# Reshaping a nanobody against a fungal EthD domain

The target was an EthD domain-containing protein from Agaricales, possibly a single domain of a longer chain. The site was a largely helical surface where leucines, phenylalanines and prolines lay among lysines and an arginine.

Target sequence: MSLRQDRVRILAFIKKVDSVSKEEFSRYWVEDHSKIFMSMAIAKTNLLKYEQAHTNDAICKVFEGMGMHPPPWDGMATFEAESYEKIFAVFKDEEYLKIVLPDELKFIDRPNCKMLPLDLAPILDRETTE

Starting nanobody (VHH): QVQLQESGGGLEQPGGSLRLSCATSGVPSDKYLTGWYRQAPGKQRELVATFIVDDVIYYADFVEGRFTISRDNAKNTVYLQMNGLRPEDTAVYYCHAWVLGDDSIFFQDYWGQGTQVTVSS

Predicted starting complex, target first:
């Protein structure tokens, strides 16, 4: 097995603004912001995957009780495309800058977010049967 | 080298006014955000107001029309006019820029050193 050559990933580590609760952050992100983000034509064209991972506070508390210290992120966003240029084009787009970015400012503490470019090697990937 | 320098902070009474200034230099051509954050003791830094590209302006909800962001592009200066000051506005105010250069693949945040605003209780 080897690293994939057909797509790349950026993982964005998300901090919420102090003014919203984690519950409100998570609800708004998945229920409201996701629709605003997916309204962008360039997101539909360029992205192969957009996925939100919401930090599980109950399990993080269990980890803290075990002496483990989960990083302080409120969530993570996965962006995959055929190239990094295609991902960056989403965030330079006019619709992103004028519509999506102002929406992010309501609930995301953007200066404290981090991005990590990643290459992928799928080792095990099973579908869950419905 | 990017430099941001704030001025204009100080002590005010409730209901008073202050005008903050931020002189910018060395900022790349593509400035996507330029504005103001604040940090009160024991709190996270929070957005106050910012220009977004093409002169779109965002204000945080707590501003409630009391603050006005403006800029003078010829002087590379951004201003925050703060009216109707409240004790809750007491914080260090930071000038902020978020920039993507022509050849850059990473956005960068730039901060000033901050200016203290104190509103007596």
């Amino acid at each position: 097995m080897s690293l994939r050559q057909d797509r790349v990933r950026i993982l964005a580590f998300i901090k919420k603004v102090d003014s919203v609760s984690k519950e409100e952050f998570s609800r708004y992100w998945v229920e409201d912001h996701s629709k605003i983000f997916m309204s962008m034509a360039i997101a539909k064209t360029n992205l192969l995957k957009y996925e939100q991972a919401h930090t599980n506070d109950a399990i993080c508390k269990v980890f803290e009780g075990m002496g483990m210290h989960p990083p302080p992120w409120d969530g993570m966003a996965t962006f995959e495309a055929e190239s990094y240029e295609k991902i960056f084009a989403v965030f330079k787009d006019e619709e992103y800058l004028k519509i999506v970015l102002p929406d992010e400012l309501k609930f995301i503490d953007r200066p404290n977010c981090k991005m990590l470019p990643l290459d992928l090697a799928p080792i095990l990937d099973r579908e869950t049967t419905e | 080298q990017v430099q941001l320098q704030e001025s204009g902070g100080g002590l005010e009474q409730p209901g008073g006014s202050l005008r903050l200034s931020c002189a910018t230099s060395g900022v790349p051509s593509d400035k996507y955000l330029t504005g103001w954050y604040r940090q009160a003791p024991g709190k996270q830094r929070e957005l106050v107001a910012t220009f977004i590209v093409d002169d779109v302006i965002y204000y945080a909800d707590f501003v409630e029309g009391r603050f006005t962001i403006s800029r003078d592009n010829a002087k590379n200066t951004v201003y925050l006019q703060m009216n109707g000051l409240r004790p809750e506005d007491t914080a260090v105010y930071y000038c902020h820029a978020w920039v993507l250069g022509d050849d850059s693949i990473f956005f960068q945040d730039y901060w000033g050193q901050g200016t203290q605003v104190t509103v007596s209780s």

All structures here were predicted, and every effect was judged from a computed assessment of the interface, not from an experiment. Residues are numbered sequentially along each chain, without an antibody numbering scheme. Each step made replacements in the best binder so far, called the reference, and was compared with it.

## The CDR loops against the target's helices

Step 1 was Asp54→Leu + Phe107→Arg. In CDR2, Asp54 had formed a salt bridge with target Lys98, while Phe107 in CDR3 had rested on target Phe91. Computed binding went down sharply. The binder could not be placed reliably, so neither replacement could be singled out.

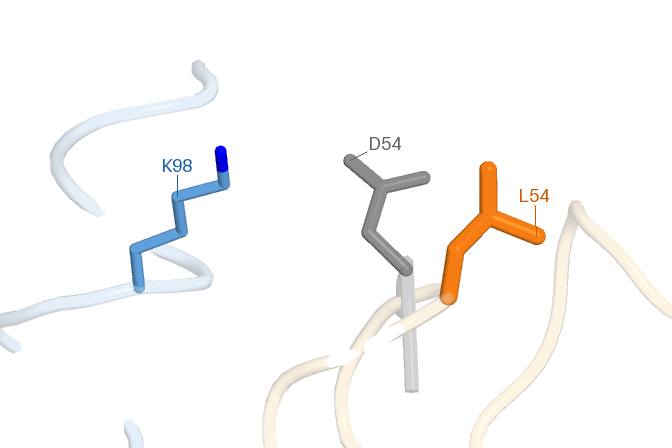
Asp54→Leu beside target Lys98, with the old side chain in gray, the new one in orange and the target in blue. Here and below, any dashes link polar atoms that lie close in one sampled model; a bond that most other predictions lack is treated as absent in the text.

Step 2, Trp98→Tyr, altered a CDR3 residue lying against target Arg110. It was predicted to be harmless but was not kept. The tyrosine hydrogen-bonded to Arg110 and reached target Leu101, perhaps offsetting contacts lost elsewhere with target Lys92 and Pro117.

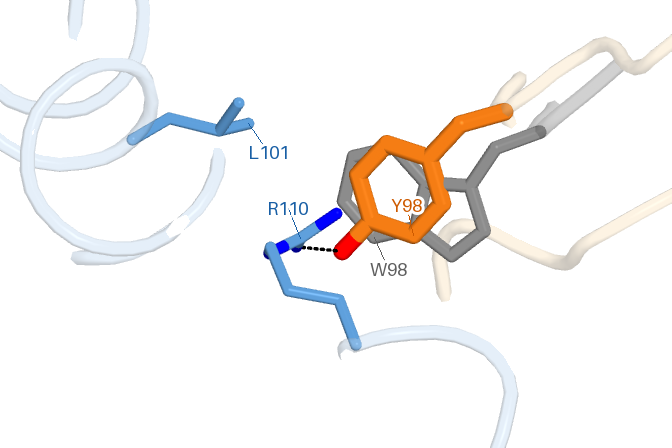
Trp98→Tyr with target Leu101 and Arg110.

Step 3 combined Tyr32→Lys + Ile52→Pro + Tyr58→Leu + Ile105→Phe. On the target, Tyr32 had touched Leu97, Ile52 had met Pro102, Tyr58 had covered Leu105 and Lys106, and Ile105 had reached Phe88. The design ranked far lower and gave no dependable complex. Proline may have distorted the CDR2 backbone, though any of the four could have contributed.

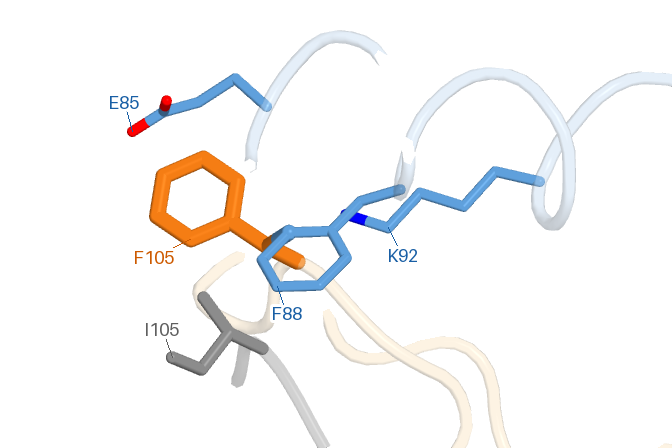
Ile105→Phe with target Glu85, Phe88 and Lys92.

Step 4, Ile105→Pro + Phe107→Tyr, changed the CDR3 residues facing target Phe88 and Phe91, respectively. Computed binding went up greatly, and this became the reference. Pro105 stayed against Phe88, while Tyr107 only grazed target Phe91, Lys92 and Leu97. These contacts did not explain the gain, although proline may have stiffened the loop in a useful shape.

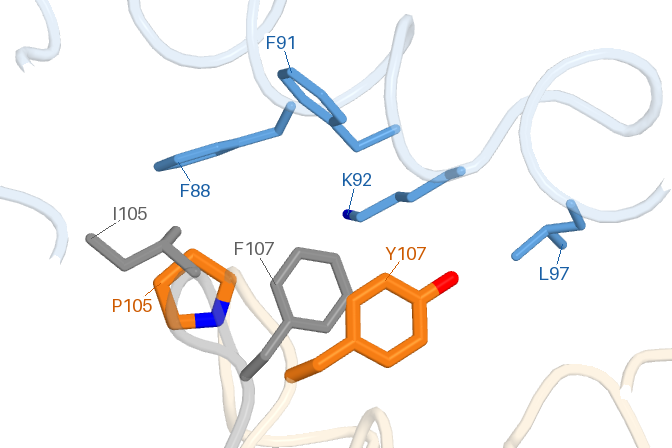
Ile105→Pro + Phe107→Tyr with target Phe88, Phe91, Lys92 and Leu97.

## CDR2 and CDR3 across the nonpolar surface

Step 5 introduced Ile52→Pro + Leu100→Ile + Pro105→Asn + Tyr107→Thr. Ile52 had been sitting on target Pro102 and Leu105, and Leu100 on target Lys92, with the other two placed as just described. The combination was predicted to be very harmful. With no trustworthy arrangement to inspect, the cause remained open.

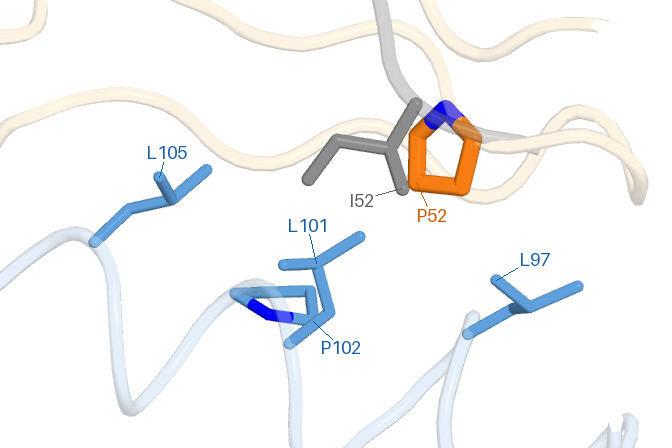
Ile52→Pro with target Leu97, Leu101, Pro102 and Leu105.

In step 6 came Ile52→Leu + Leu100→Phe + Phe106→Val + Asp109→Arg. Besides the same Ile52 and Leu100 contacts, this involved those of Phe106 with target Phe88, Phe91 and Met115, and of Asp109 with target Pro111. The design ranked far lower, and its placement was uncertain. Valine was plausibly too small to cover what the phenylalanine ring had covered.

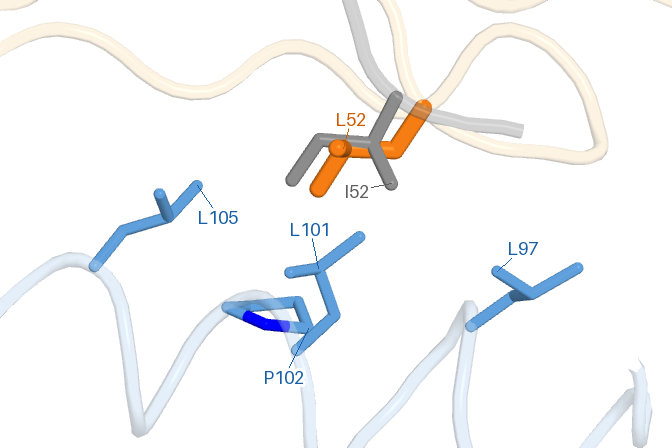
Ile52→Leu with target Leu97, Leu101, Pro102 and Leu105.

Step 7, Phe106→Glu + Asp109→Met, again changed the partners of that three-residue cluster and of target Pro111. Computed binding went down. The binder shifted, with Met109 still on Pro111 but Glu106 merely brushing target Lys114 and Met115. New contacts elsewhere did not compensate, probably because a carboxylate is a poor partner for aromatic rings and methionine.

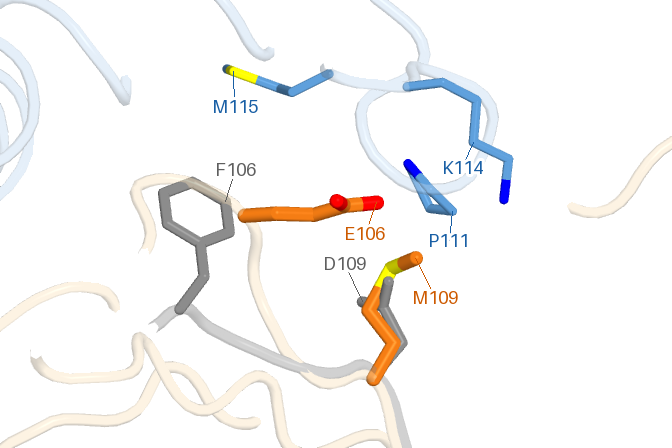
Phe106→Glu + Asp109→Met with target Pro111, Lys114 and Met115, the old binder superimposed on the new pose.

Step 8 made one replacement, Tyr58→Asn, at the CDR2 ring lying across target Leu105 and Lys106. It ranked far lower. Asparagine kept only a faint contact with Leu105, suggesting that a short polar side chain could not supply the ring's broad packing surface.

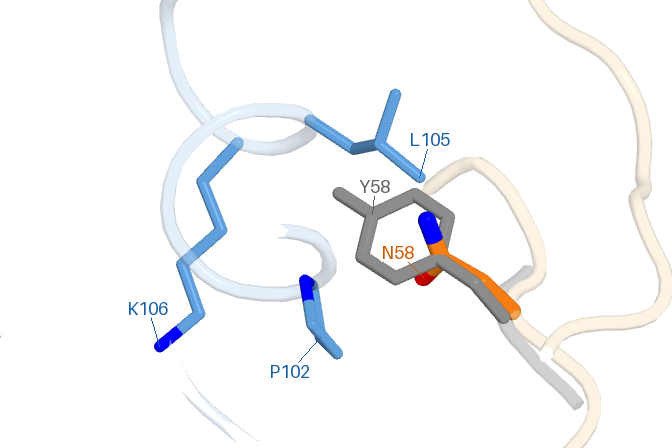
Tyr58→Asn with target Pro102, Leu105 and Lys106.

Step 9 was Ile52→Phe + Trp98→Asp. The isoleucine had contacted target Pro102 and Leu105, and the tryptophan target Leu101 and Arg110. Computed binding went far down, leaving no credible complex. Crowding by the new ring or loss of the tryptophan's surface could have been responsible.

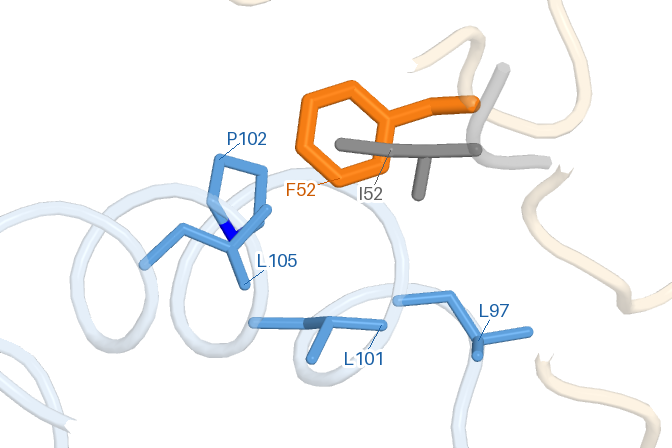
Ile52→Phe with target Leu97, Leu101, Pro102 and Leu105.

Step 10, Tyr58→Phe, removed just the hydroxyl from the ring over target Leu105 and Lys106. The ranking was essentially unchanged, and the reference kept tyrosine. Phenylalanine preserved both contacts, although binder Gln44 lost touch with target Asp18. Together with step 8, this implied that the ring mattered more than its hydroxyl.

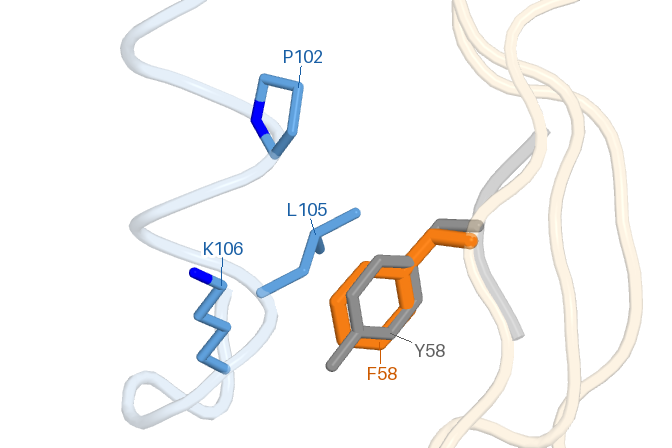
Tyr58→Phe with target Pro102, Leu105 and Lys106.

## CDR3 at the target's phenylalanines

Step 11 brought Lys31→Arg + Pro105→Leu + Phe106→Tyr + Asp109→Gly. Lys31 had lacked a steady partner, Pro105 had touched target Phe88, Phe106 had spanned target Phe88, Phe91 and Met115, and Asp109 had met target Pro111. The set was predicted to be strongly harmful. The binder's new Leu105 and Tyr106 touched only Phe88, while Arg31 and Gly109 made no lasting contact. A hydroxyl may have been unwelcome in the nonpolar cluster, but its effect was not isolated.

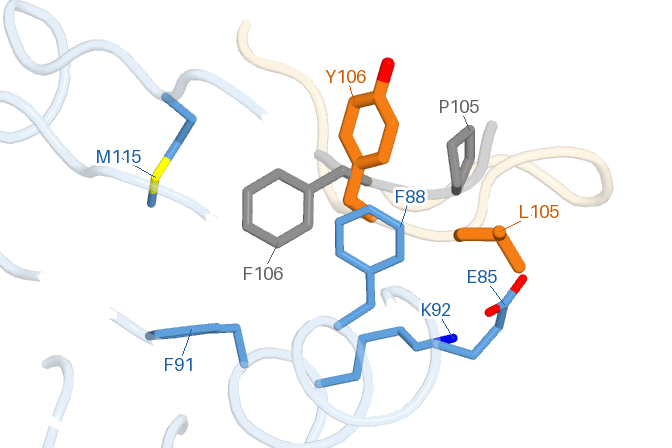
Pro105→Leu + Phe106→Tyr with target Glu85, Phe88, Phe91, Lys92 and Met115.

Step 12, Phe106→Trp, enlarged the ring facing target Phe88, Phe91 and Met115. It ranked higher and became the reference. Tryptophan held all three partners, and binder Tyr107 gained a hydrogen bond to the Phe91 backbone. The broader ring probably covered the cluster better, outweighing the loss of binder Pro105's contact with Phe88 and of two contacts with target Lys98, including Asp54's salt bridge.

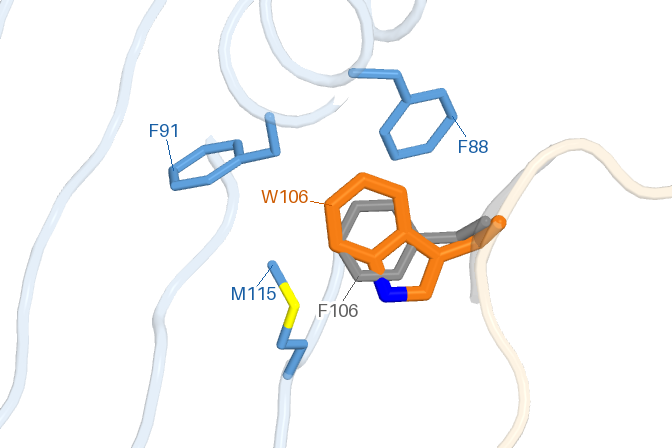
Phe106→Trp with target Phe88, Phe91 and Met115.

## CDR1 and the neighboring loops

Step 13 was Pro28→Ile + Tyr32→Lys + Leu33→Met + Val56→Ile. Of these, only Leu33 had a steady contact in the reference, with target Leu101. The set was predicted to be helpful, and all four were carried forward. Lys32 lay against target Leu97, Met33 spanned target Leu101 and Leu105, and Ile56 met target Lys98, while Ile28 found no regular partner. Wider packing was the likely reason, though no single replacement could be credited. Tyr32→Lys had also appeared in step 3, a reminder that a poor combination does not rule out each of its members.

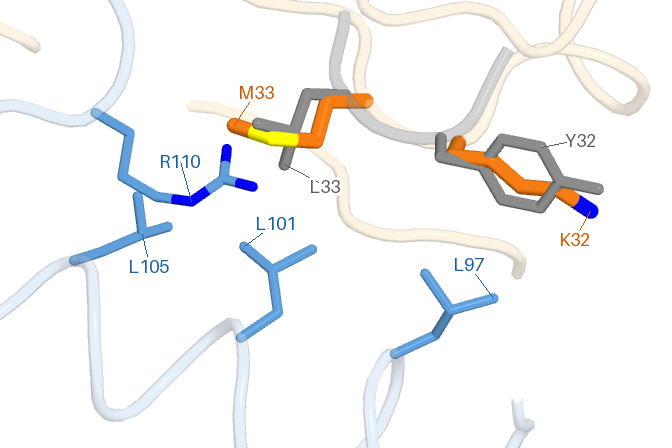
Leu33→Met + Tyr32→Lys with target Leu97, Leu101, Leu105 and Arg110.

Step 14 paired Ile56→His + Tyr58→Leu. Ile56 had leaned on target Lys98, and Tyr58 had covered target Leu105 and Lys106, by now also hydrogen-bonding to the Leu105 backbone. Computed binding went down steeply. His56 only skimmed target Pro102, Leu58 retained just the packing against Leu105, and binder Asp54 came near the similarly charged target Glu94. Losing the ring probably hurt, as in step 8, and the histidine or charge repulsion may have added to the cost.

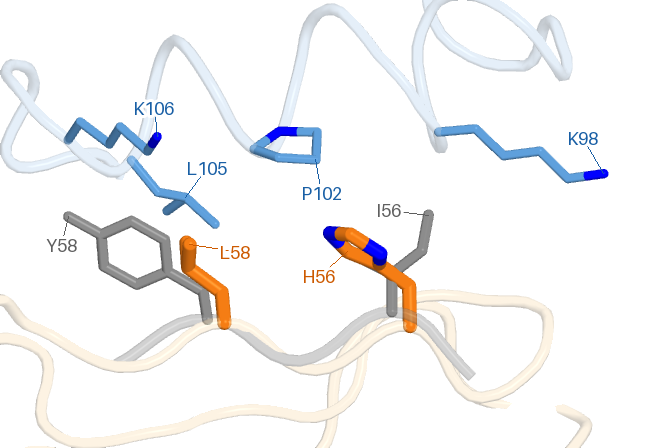
Tyr58→Leu + Ile56→His with target Lys98, Pro102, Leu105 and Lys106.

Step 15 combined Asp30→Ser + Asp55→Glu + Trp106→Phe + Asp109→His. None of the three aspartates had a stable contact, whereas Trp106 had covered target Phe88, Phe91 and Met115. This design ranked far lower. Glu55 formed a salt bridge with target Lys98 and His109 touched target Pro111, but Phe106 kept only Phe88, and binder Tyr107 lost its hydrogen bond. Given step 12, removing the tryptophan was a likely contributor.

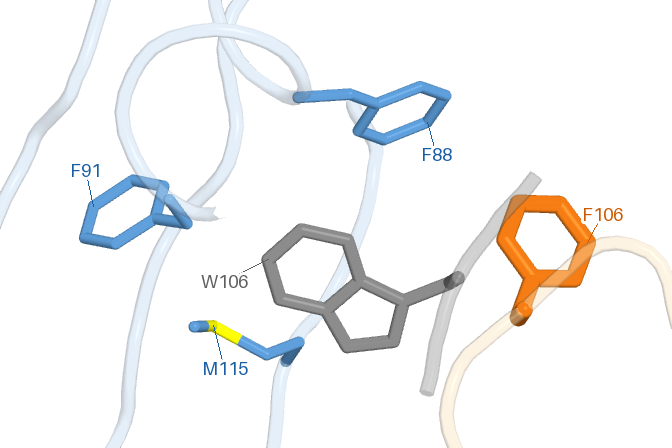
Trp106→Phe with target Phe88, Phe91 and Met115.

## The interface as a whole

The design from step 13 was the best overall and ranked far higher than the start. It carried Pro28→Ile + Tyr32→Lys + Leu33→Met + Val56→Ile + Ile105→Pro + Phe106→Trp + Phe107→Tyr, and its interface was predicted with confidence.

Final nanobody: QVQLQESGGGLEQPGGSLRLSCATSGVISDKKMTGWYRQAPGKQRELVATFIVDDIIYYADFVEGRFTISRDNAKNTVYLQMNGLRPEDTAVYYCHAWVLGDDSPWYQDYWGQGTQVTVSS

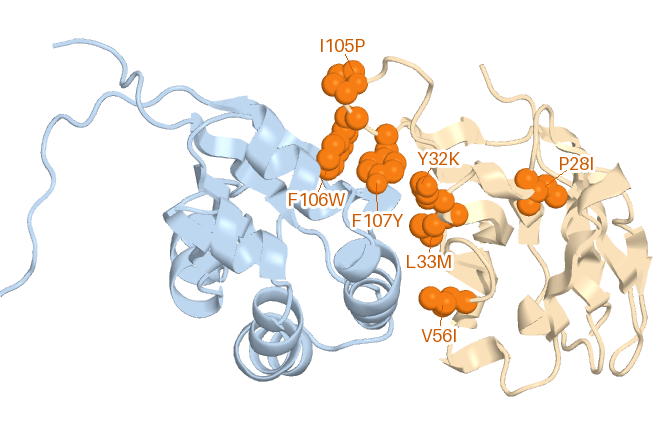
The final complex, with the target in pale blue, the binder in pale orange and side chains that differ from the start as orange spheres.

The predictions favored aromatic side chains at two binder positions: tryptophan at 106, against target Phe88, Phe91 and Met115, and tyrosine or phenylalanine at 58, over target Leu105 and Lys106. Binder position 98 accepted either tryptophan or tyrosine beside target Arg110. In the binder's loops, Pro105 and Tyr107 were favored as a pair, and Lys32, Met33 and Ile56 as part of a group that extended packing along the target's helical surface.

Keeping binder Ile52 looked prudent, although it was never replaced alone. The predictions disfavored designs that lost the ring at binder position 58 or put a smaller or more polar side chain at 106. Salt bridges to target Lys98 appeared to count for less than broad coverage of the nonpolar surface.